The starting design was a nanobody modelled against a helix-turn-helix transcriptional regulator from Alphaproteobacteria, with its CDRs gathered around one target helix and the turn that follows it. All structures and effects described here came from prediction rather than measurement, and real binding may differ.

Target sequence: MVNQDDDLLRRNKKMPHPTDVHVGHRLREVRIMRGLTQTQLGERLGISFQQVQKYEKGTNRIGSSRLWDMCGILDVPVSFFFEGLGDEKADDEKISRRALQLAKELDRIADDDVKTNFLQLLKVYNTN

Starting nanobody: EVQLVESGGRLVRTGGSLRLSCAASGFTFSDYYMGWFRQAPGKEREVVAAISGRSGVPWHADSVKGRFTISRDNAKNTVYLQMNSLKPEDTAVYYCAAISASEADNGAYKYWGQGTQVTVSS

Here is the predicted structure of the unmutated complex.
């Protein structure tokens, strides 16, 4: 019997698996490097660009047959999508919830002058 | 203002080597994907090699794999293309191009250099 409680928890949490996030990041990297938009990649795969976006974010799992098609279209071996797994996962995934949350809070600042000054301050501390 | 300035193109013999450079300014270099494209007379522009920003992940077209190597130096805001074992088929104008990750979802490479001519003689 399939454990339906575990399945429901995964769907309800919307917490993507770290491997799917990594593979999605690699997909985005090679798509951009090849000079393809998400729409163009979707057209070659026979799916919408919204589906490509979900794959790239890791919020929709890439099935093995779909991954194989991507390798052919993007001219990379399957191993490309798994390189760096474990080493870069924490650092490269630092488009993290915290960074995203900070960006959202910045966008909520109503005064454009305050927002601009805060962005300039961040640039200074990011150091060039 | 965003600027990409290629240099290093010249006439070389078949089998020779050449290194192209592209100096970038006007944006946070490490946040941008960089690519080398080429366009031979009468042909469409094609991507030759590309490299991601922070991770430095390279990609090379099959036609140049093992002969060309893209690299970047984020401290110097420069991307390079090392070209070895050159063939007459590599004769083209080579362009440096850039796009940020945030612009790349629905856009192609946005910023382009003026190009540098590479000519490979037999």
């Amino acid at each position: 019997m399939v454990n339906q409680d575990d399945d429901l928890l995964r769907r309800n949490k919307k917490m993507p698996h770290p491997t799917d996030v990594h593979v999605g990041h690699r997909l985005r990297e090679v798509r951009i490097m090849r000079g393809l938009t998400q729409t163009q990649l979707g057209e070659r795969l026979g799916i919408s660009f919204q589906q490509v976006q979900k794959y790239e974010k890791g919020t929709n799992r890439i099935g093995s047959s779909r991954l194989w098609d991507m390798c052919g279209i993007l001219d990379v071996p399957v191993s490309f999508f798994f390189e760096g797994l474990g080493d870069e996962k924490a650092d490269d995934e630092k488009i993290s919830r915290r960074a995203l949350q900070l960006a959202k809070e910045l966008d909520r600042i109503a005064d454009d002058d305050v927002k601009t000054n805060f962005l300039q301050l961040l640039k200074v501390y990011n150091t060039n | 203002e965003v600027q990409l300035v290629e240099s290093g193109g010249r006439l070389v013999r078949t089998g020779g080597s050449l290194r192209l450079s592209c100096a970038a300014s006007g944006f946070t270099f490490s946040d941008y994907y960089m690519g080398w494209f080429r366009q031979a007379p009468g042909k469409e522009r094609e991507v030759v090699a590309a490299i991601s920003g922070r991770s430095g992940v390279p990609w090379h077209a099959d036609s140049v794999k093992g002969r060309f190597t893209i690299s970047r130096d984020n401290a110097k805001n420069t991307v390079y293309l090392q070209m070895n074992s050159l063939k007459p088929e590599d004769t083209a104008v080579y362009y440096c191009a850039a796009i940020s990750a945030s612009e790349a979802d629905n856009g192609a490479y946005k910023y382009w250099g003026q190009g540098t001519q590479v000519t490979v003689s037999s």

Residues are numbered sequentially along each chain, not by an antibody scheme. The nanobody's Y33, A50, W59 and Y109 surrounded target M33, while its V57 lay against target F80. In CDR3, the backbones of A101 and A104 hydrogen-bonded to target R28 and R31 respectively, and D105 formed salt bridges with the same arginines.

## Design 1: W59Y

In CDR2, W59, which rested on target M33 and R34, was changed to tyrosine. Predicted binding was reduced relative to the starting design. The nanobody could not be placed reliably, so the cause is uncertain, but the smaller ring may have covered this surface less well.

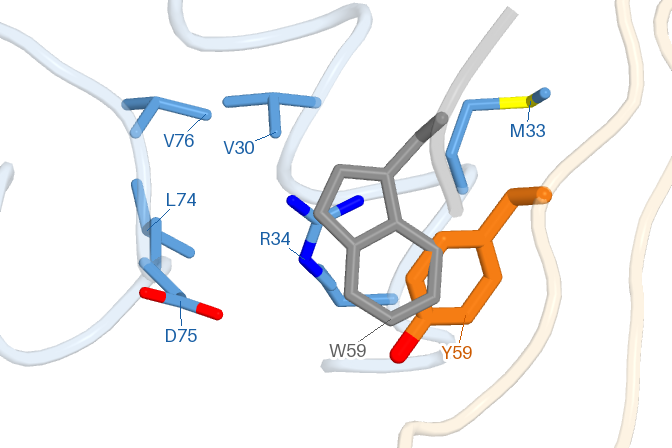
W59Y near target M33, R34, L74 and D75, with the old side chain in gray, the new one in orange and target residues in blue. Each close-up shows one of several predicted models, with close polar atoms joined by dashes; a bond that most other predictions lack is treated as absent in the text.

## Design 2: A50F

Phenylalanine replaced A50, a CDR2 residue whose methyl group touched target M33. The mutation was predicted to be very harmful, and no dependable pose emerged. There was probably no room for a ring among the residues enclosing the methionine.

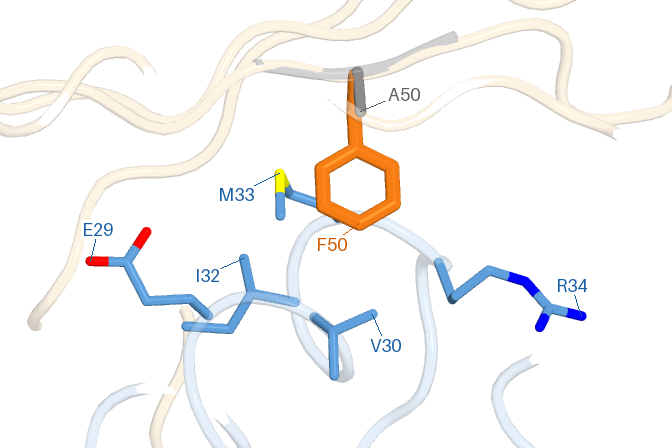
A50F laid onto the earlier design's pose, near target I32, M33 and R34.

## Design 3: V57L

V57, the CDR2 residue against target F80, was lengthened to leucine. Predicted binding improved, and this became the best design so far. L57 kept the F80 contact and also reached target R26, E29 and M33. Nearby, the nanobody's Y33 gained a hydrogen bond to target E29, and its W59 bonded to the backbone of target D75. The extra reach probably seated CDR2 more snugly on the helix.

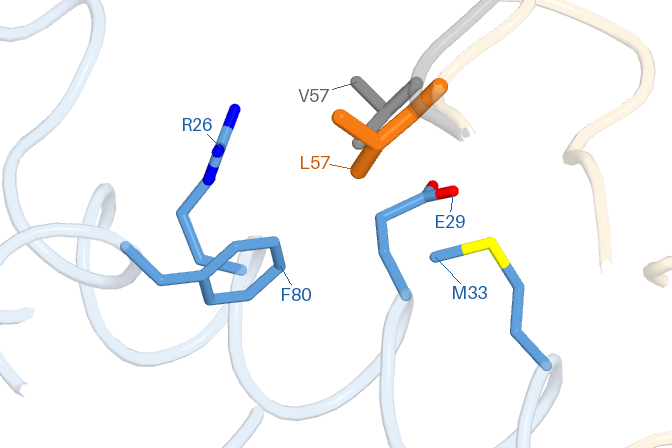
V57L with target R26, E29, M33 and F80.

## Design 4: N106G and A108G

With L57 retained, two CDR3 residues became glycine: N106, which grazed target T37, and A108, which grazed target G35 and T37. The pair was expected to enhance affinity, and both mutations were carried forward. The glycines made the same faint contacts, leaving the gain unexplained. They may have let the loop bend more comfortably, but neither can be credited alone.

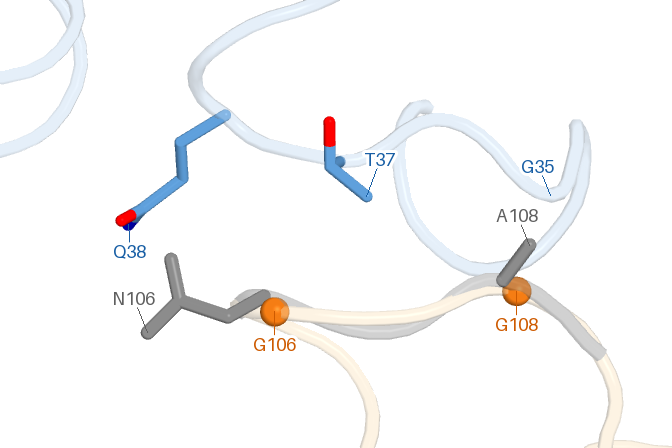
N106G and A108G beside target G35, T37 and Q38.

## Design 5: D105T

Threonine replaced D105 in CDR3. The aspartate had paired with target R28 and R31, lain against target Q38 with a hydrogen bond between their backbones, and sat near the like charge of target E56. Predicted binding fell sharply, and the complex had no trustworthy arrangement. Losing the attraction to the arginines probably outweighed any relief from E56.

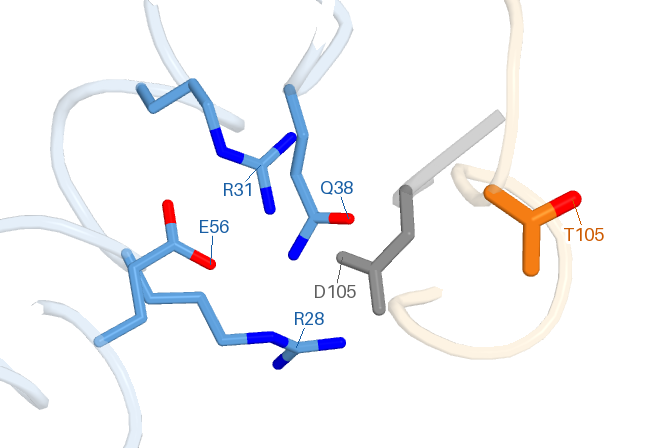
D105T laid onto the earlier design's pose, with target R28, R31, Q38 and E56.

## Design 6: G108Y

G108 in CDR3, which only brushed target G35 and T37, became tyrosine. This was expected to reduce affinity greatly. The pose was too uncertain to read, but a bulky ring may not have fitted where the loop passed the target's turn, or the loop may have relied on glycine's flexibility.

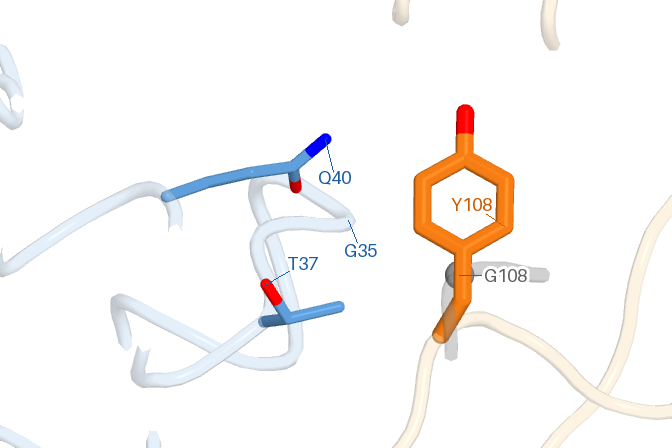
G108Y near target G35, T37 and Q40.

## Design 7: P58T

P58 in CDR2, in glancing contact with target M33, was changed to threonine. The mutation was predicted to be helpful and joined L57, G106 and G108 in the best design so far. T58 still only skimmed M33, and neighbouring L57 lost its contact with target F80, so the contacts did not explain the improvement. Removing the proline ring may have relaxed the backbone between L57 and W59.

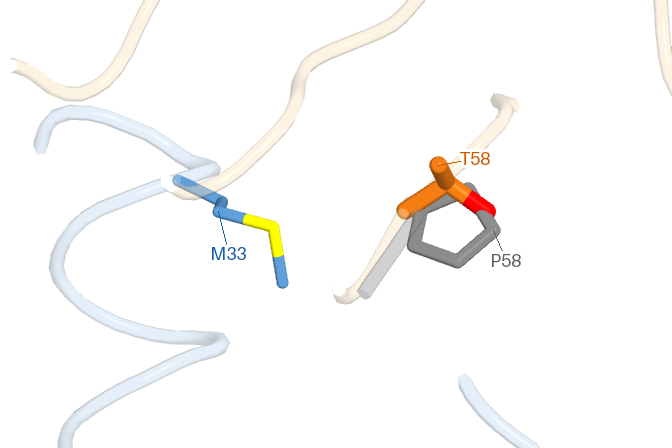
P58T beside target M33.

## Design 8: L57W

The nanobody's L57, now lying on target R26, E29 and M33, was enlarged to tryptophan. Predicted binding was reduced, so leucine stayed. W57 touched target E29, V30, M33 and F80 but not R26, and the nanobody shifted.

Its V47 met target G35, G106 hydrogen-bonded to target Q38, and D105 exchanged target R31 for K57 as a salt-bridge partner. W59 lost its hydrogen bonds to the target backbone at L74 and D75. The large ring seems to have displaced better interactions than it created.

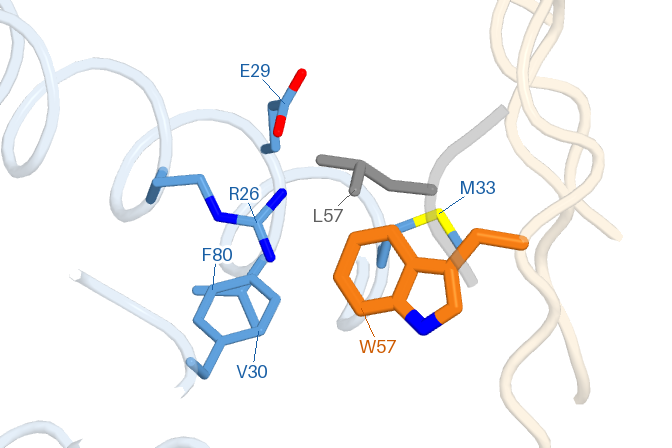
L57W with target R26, E29, V30, M33 and F80.

## Design 9: L57W and G107N

Tryptophan again replaced L57, which touched target R26, E29 and M33, while asparagine replaced G107, a CDR3 residue at the edge of target T37. The combination was predicted to be harmful relative to the best design so far. W57 lay on target E29, M33 and F80, and N107 only grazed target R31 and T37.

The pose shifted again. Despite new contacts with target G35 and I32, W59 lost the same hydrogen bonds and D105 made the same exchange of partners, suggesting that the tryptophan drove the movement.

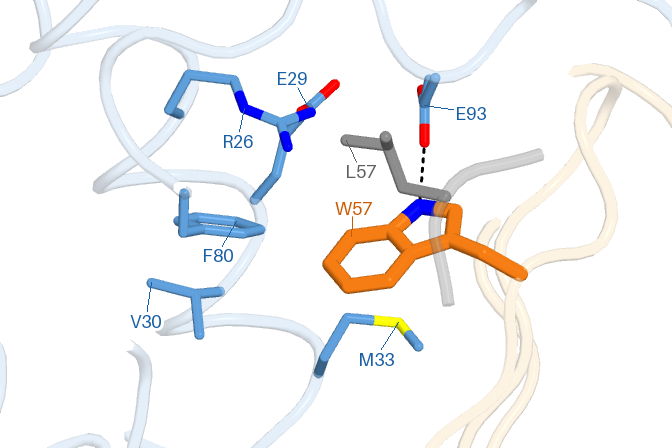
L57W near target R26, E29, M33, F80 and E93.

## Design 10: Y33F

Y33 in CDR1 lay across target E29, I32 and M33 and hydrogen-bonded to E29. Changing it to phenylalanine removed its hydroxyl. Predicted binding was greatly reduced.

The ring kept its packing, but the hydrogen bond was gone. L57 also came away from target R26 and E29, and W59 lost its bond to target L74. New CDR3 contacts with target I32 and Q38 did not compensate. The hydroxyl probably helped hold this whole side of the interface in register.

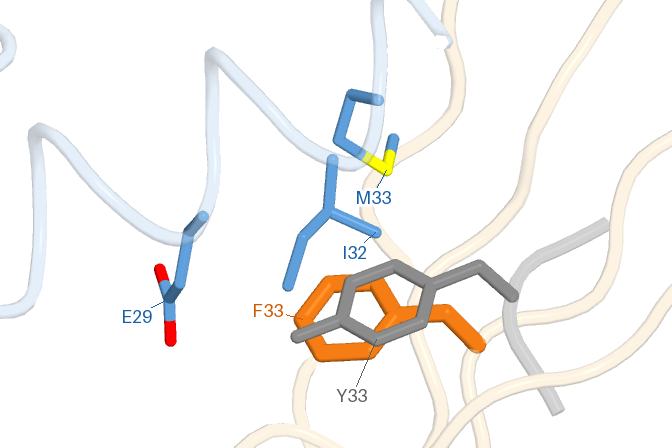
Y33F against target E29, I32 and M33.

## Design 11: F29D and M34A

The nanobody's F29 became aspartate and its M34 became alanine. Neither CDR1 residue had made lasting contact with the target. Together the mutations were expected to reduce affinity. The new residues made no lasting contact either, yet A104 lost its hydrogen bond to target R31 and D105 lost its hold on target Q38. Both mutated positions usually face into a nanobody's core, so weaker support for the loops is a plausible cause.

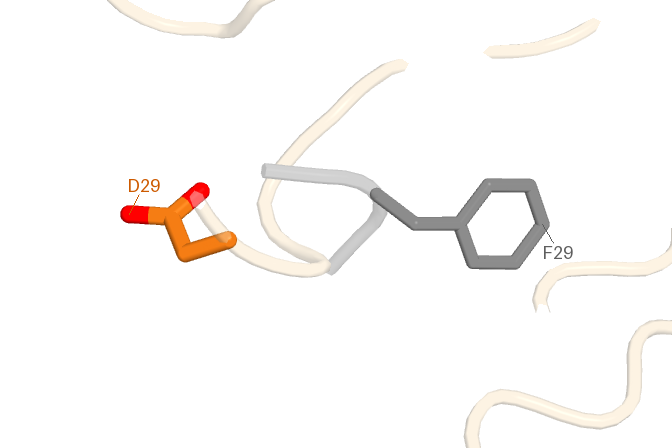
F29D with the old binder laid onto the new pose and no target residue close enough to be drawn.

## Design 12: D105W

The nanobody's D105, partner to target R28, R31 and Q38, was changed to tryptophan. This was predicted to be severely harmful, and no clear binding mode remained. Bulk may have contributed, but the similar result with the much smaller threonine pointed to the missing charge.

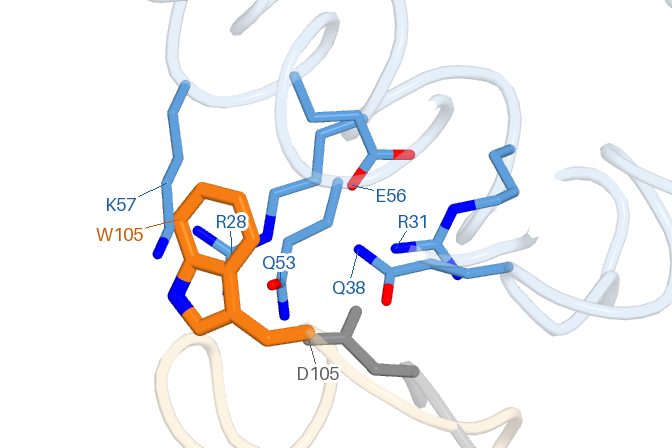
D105W among target R28, R31, Q38, Q53, E56 and K57.

## Design 13: Y33R and G108L

Arginine replaced the nanobody's Y33, which had engaged target E29, I32 and M33, and leucine replaced G108 beside target G35 and T37. Predicted binding dropped steeply, with no reliable placement of the nanobody. Arginine could in principle pair with E29, but it lacks tyrosine's ring, and leucine added bulk where tyrosine had already fared poorly. Either or both could have been responsible.

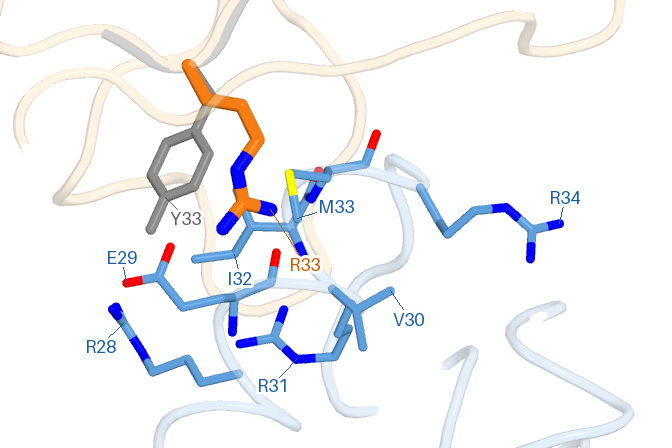
Y33R laid onto the earlier design's pose, alongside target R28 through R34.

## Design 14: W59Q and A104E

The nanobody's W59, which lay on target M33, R34 and D75 and bonded to the backbone of L74 and D75, became glutamine. Its A104, which touched target I32 and bonded through its backbone to target R31, became glutamate. The pair was expected to reduce affinity substantially, and the pose was unresolved. Both mutations put polar groups where nonpolar surface had packed, a likely cost, though their effects could not be separated.

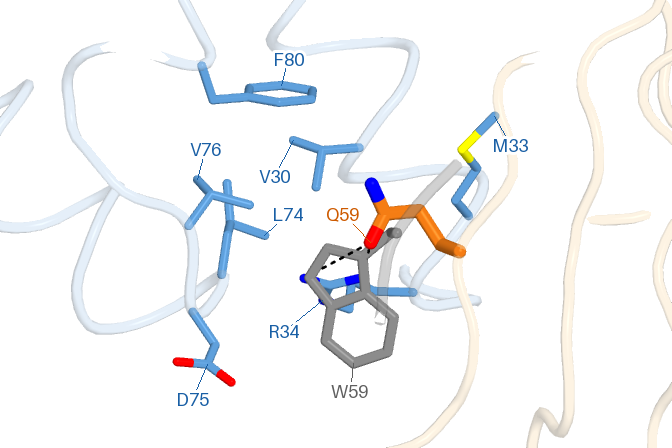
W59Q near target M33, R34, L74, D75 and F80.

## Design 15: D105N

Asparagine replaced the nanobody's D105 at its site against target R28, R31 and Q38. Predicted binding was much reduced, and no convincing pose was found. Asparagine has nearly the shape of aspartate but is neutral, making this the clearest sign that the position depended on negative charge.

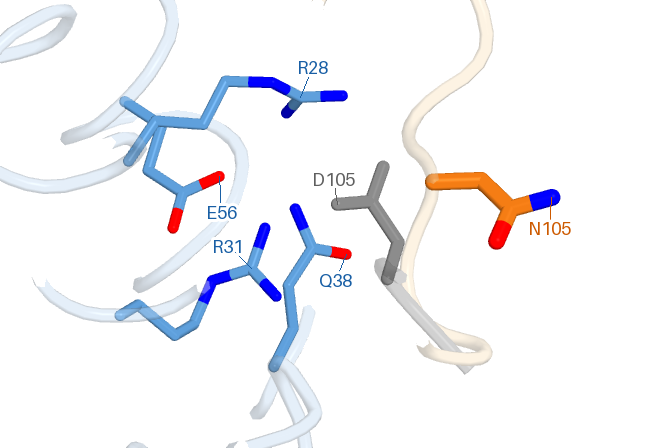
D105N with target R28, R31, Q38 and E56.

## The final design and the target's preferences

The best design overall was design 7, carrying V57L, P58T, N106G and A108G. Its predicted binding was much improved over the starting design, although confidence in the modelled interface was only moderate.

Final nanobody: EVQLVESGGRLVRTGGSLRLSCAASGFTFSDYYMGWFRQAPGKEREVVAAISGRSGLTWHADSVKGRFTISRDNAKNTVYLQMNSLKPEDTAVYYCAAISASEADGGGYKYWGQGTQVTVSS

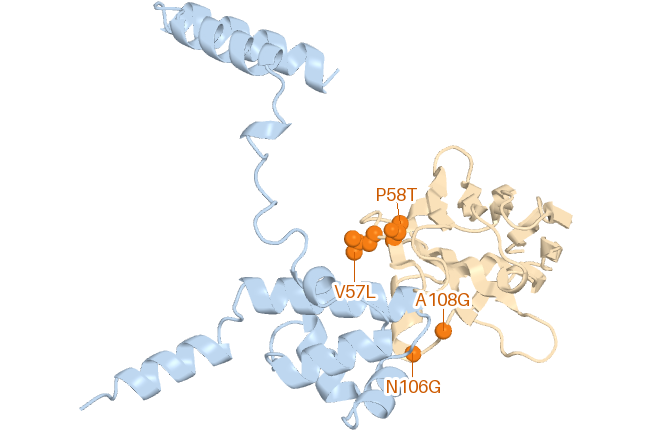
The whole final complex, with the target in pale blue, the nanobody in pale orange and side chains that differ from the start as orange spheres.

The predictions favored a close-fitting, largely nonpolar cradle around target M33, fixed by polar contacts on either side. On the nanobody, that meant tyrosine at 33 to pack on the helix and bond to target E29, a small residue at 50, leucine rather than valine or tryptophan at 57, and tryptophan at 59 to reach the target backbone at L74 and D75. Y109 completed the cradle but was never varied. In CDR3, the clearest preference was for negatively charged aspartate at 105, facing target R28 and R31.

Around these anchors, the predictions favored threonine over proline at nanobody position 58, and glycines together at 106 and 108. They argued against bulk at 50 or 108, removing the hydroxyl at 33, neutralizing 105, and replacing the probably buried F29 and M34 together with smaller or charged residues.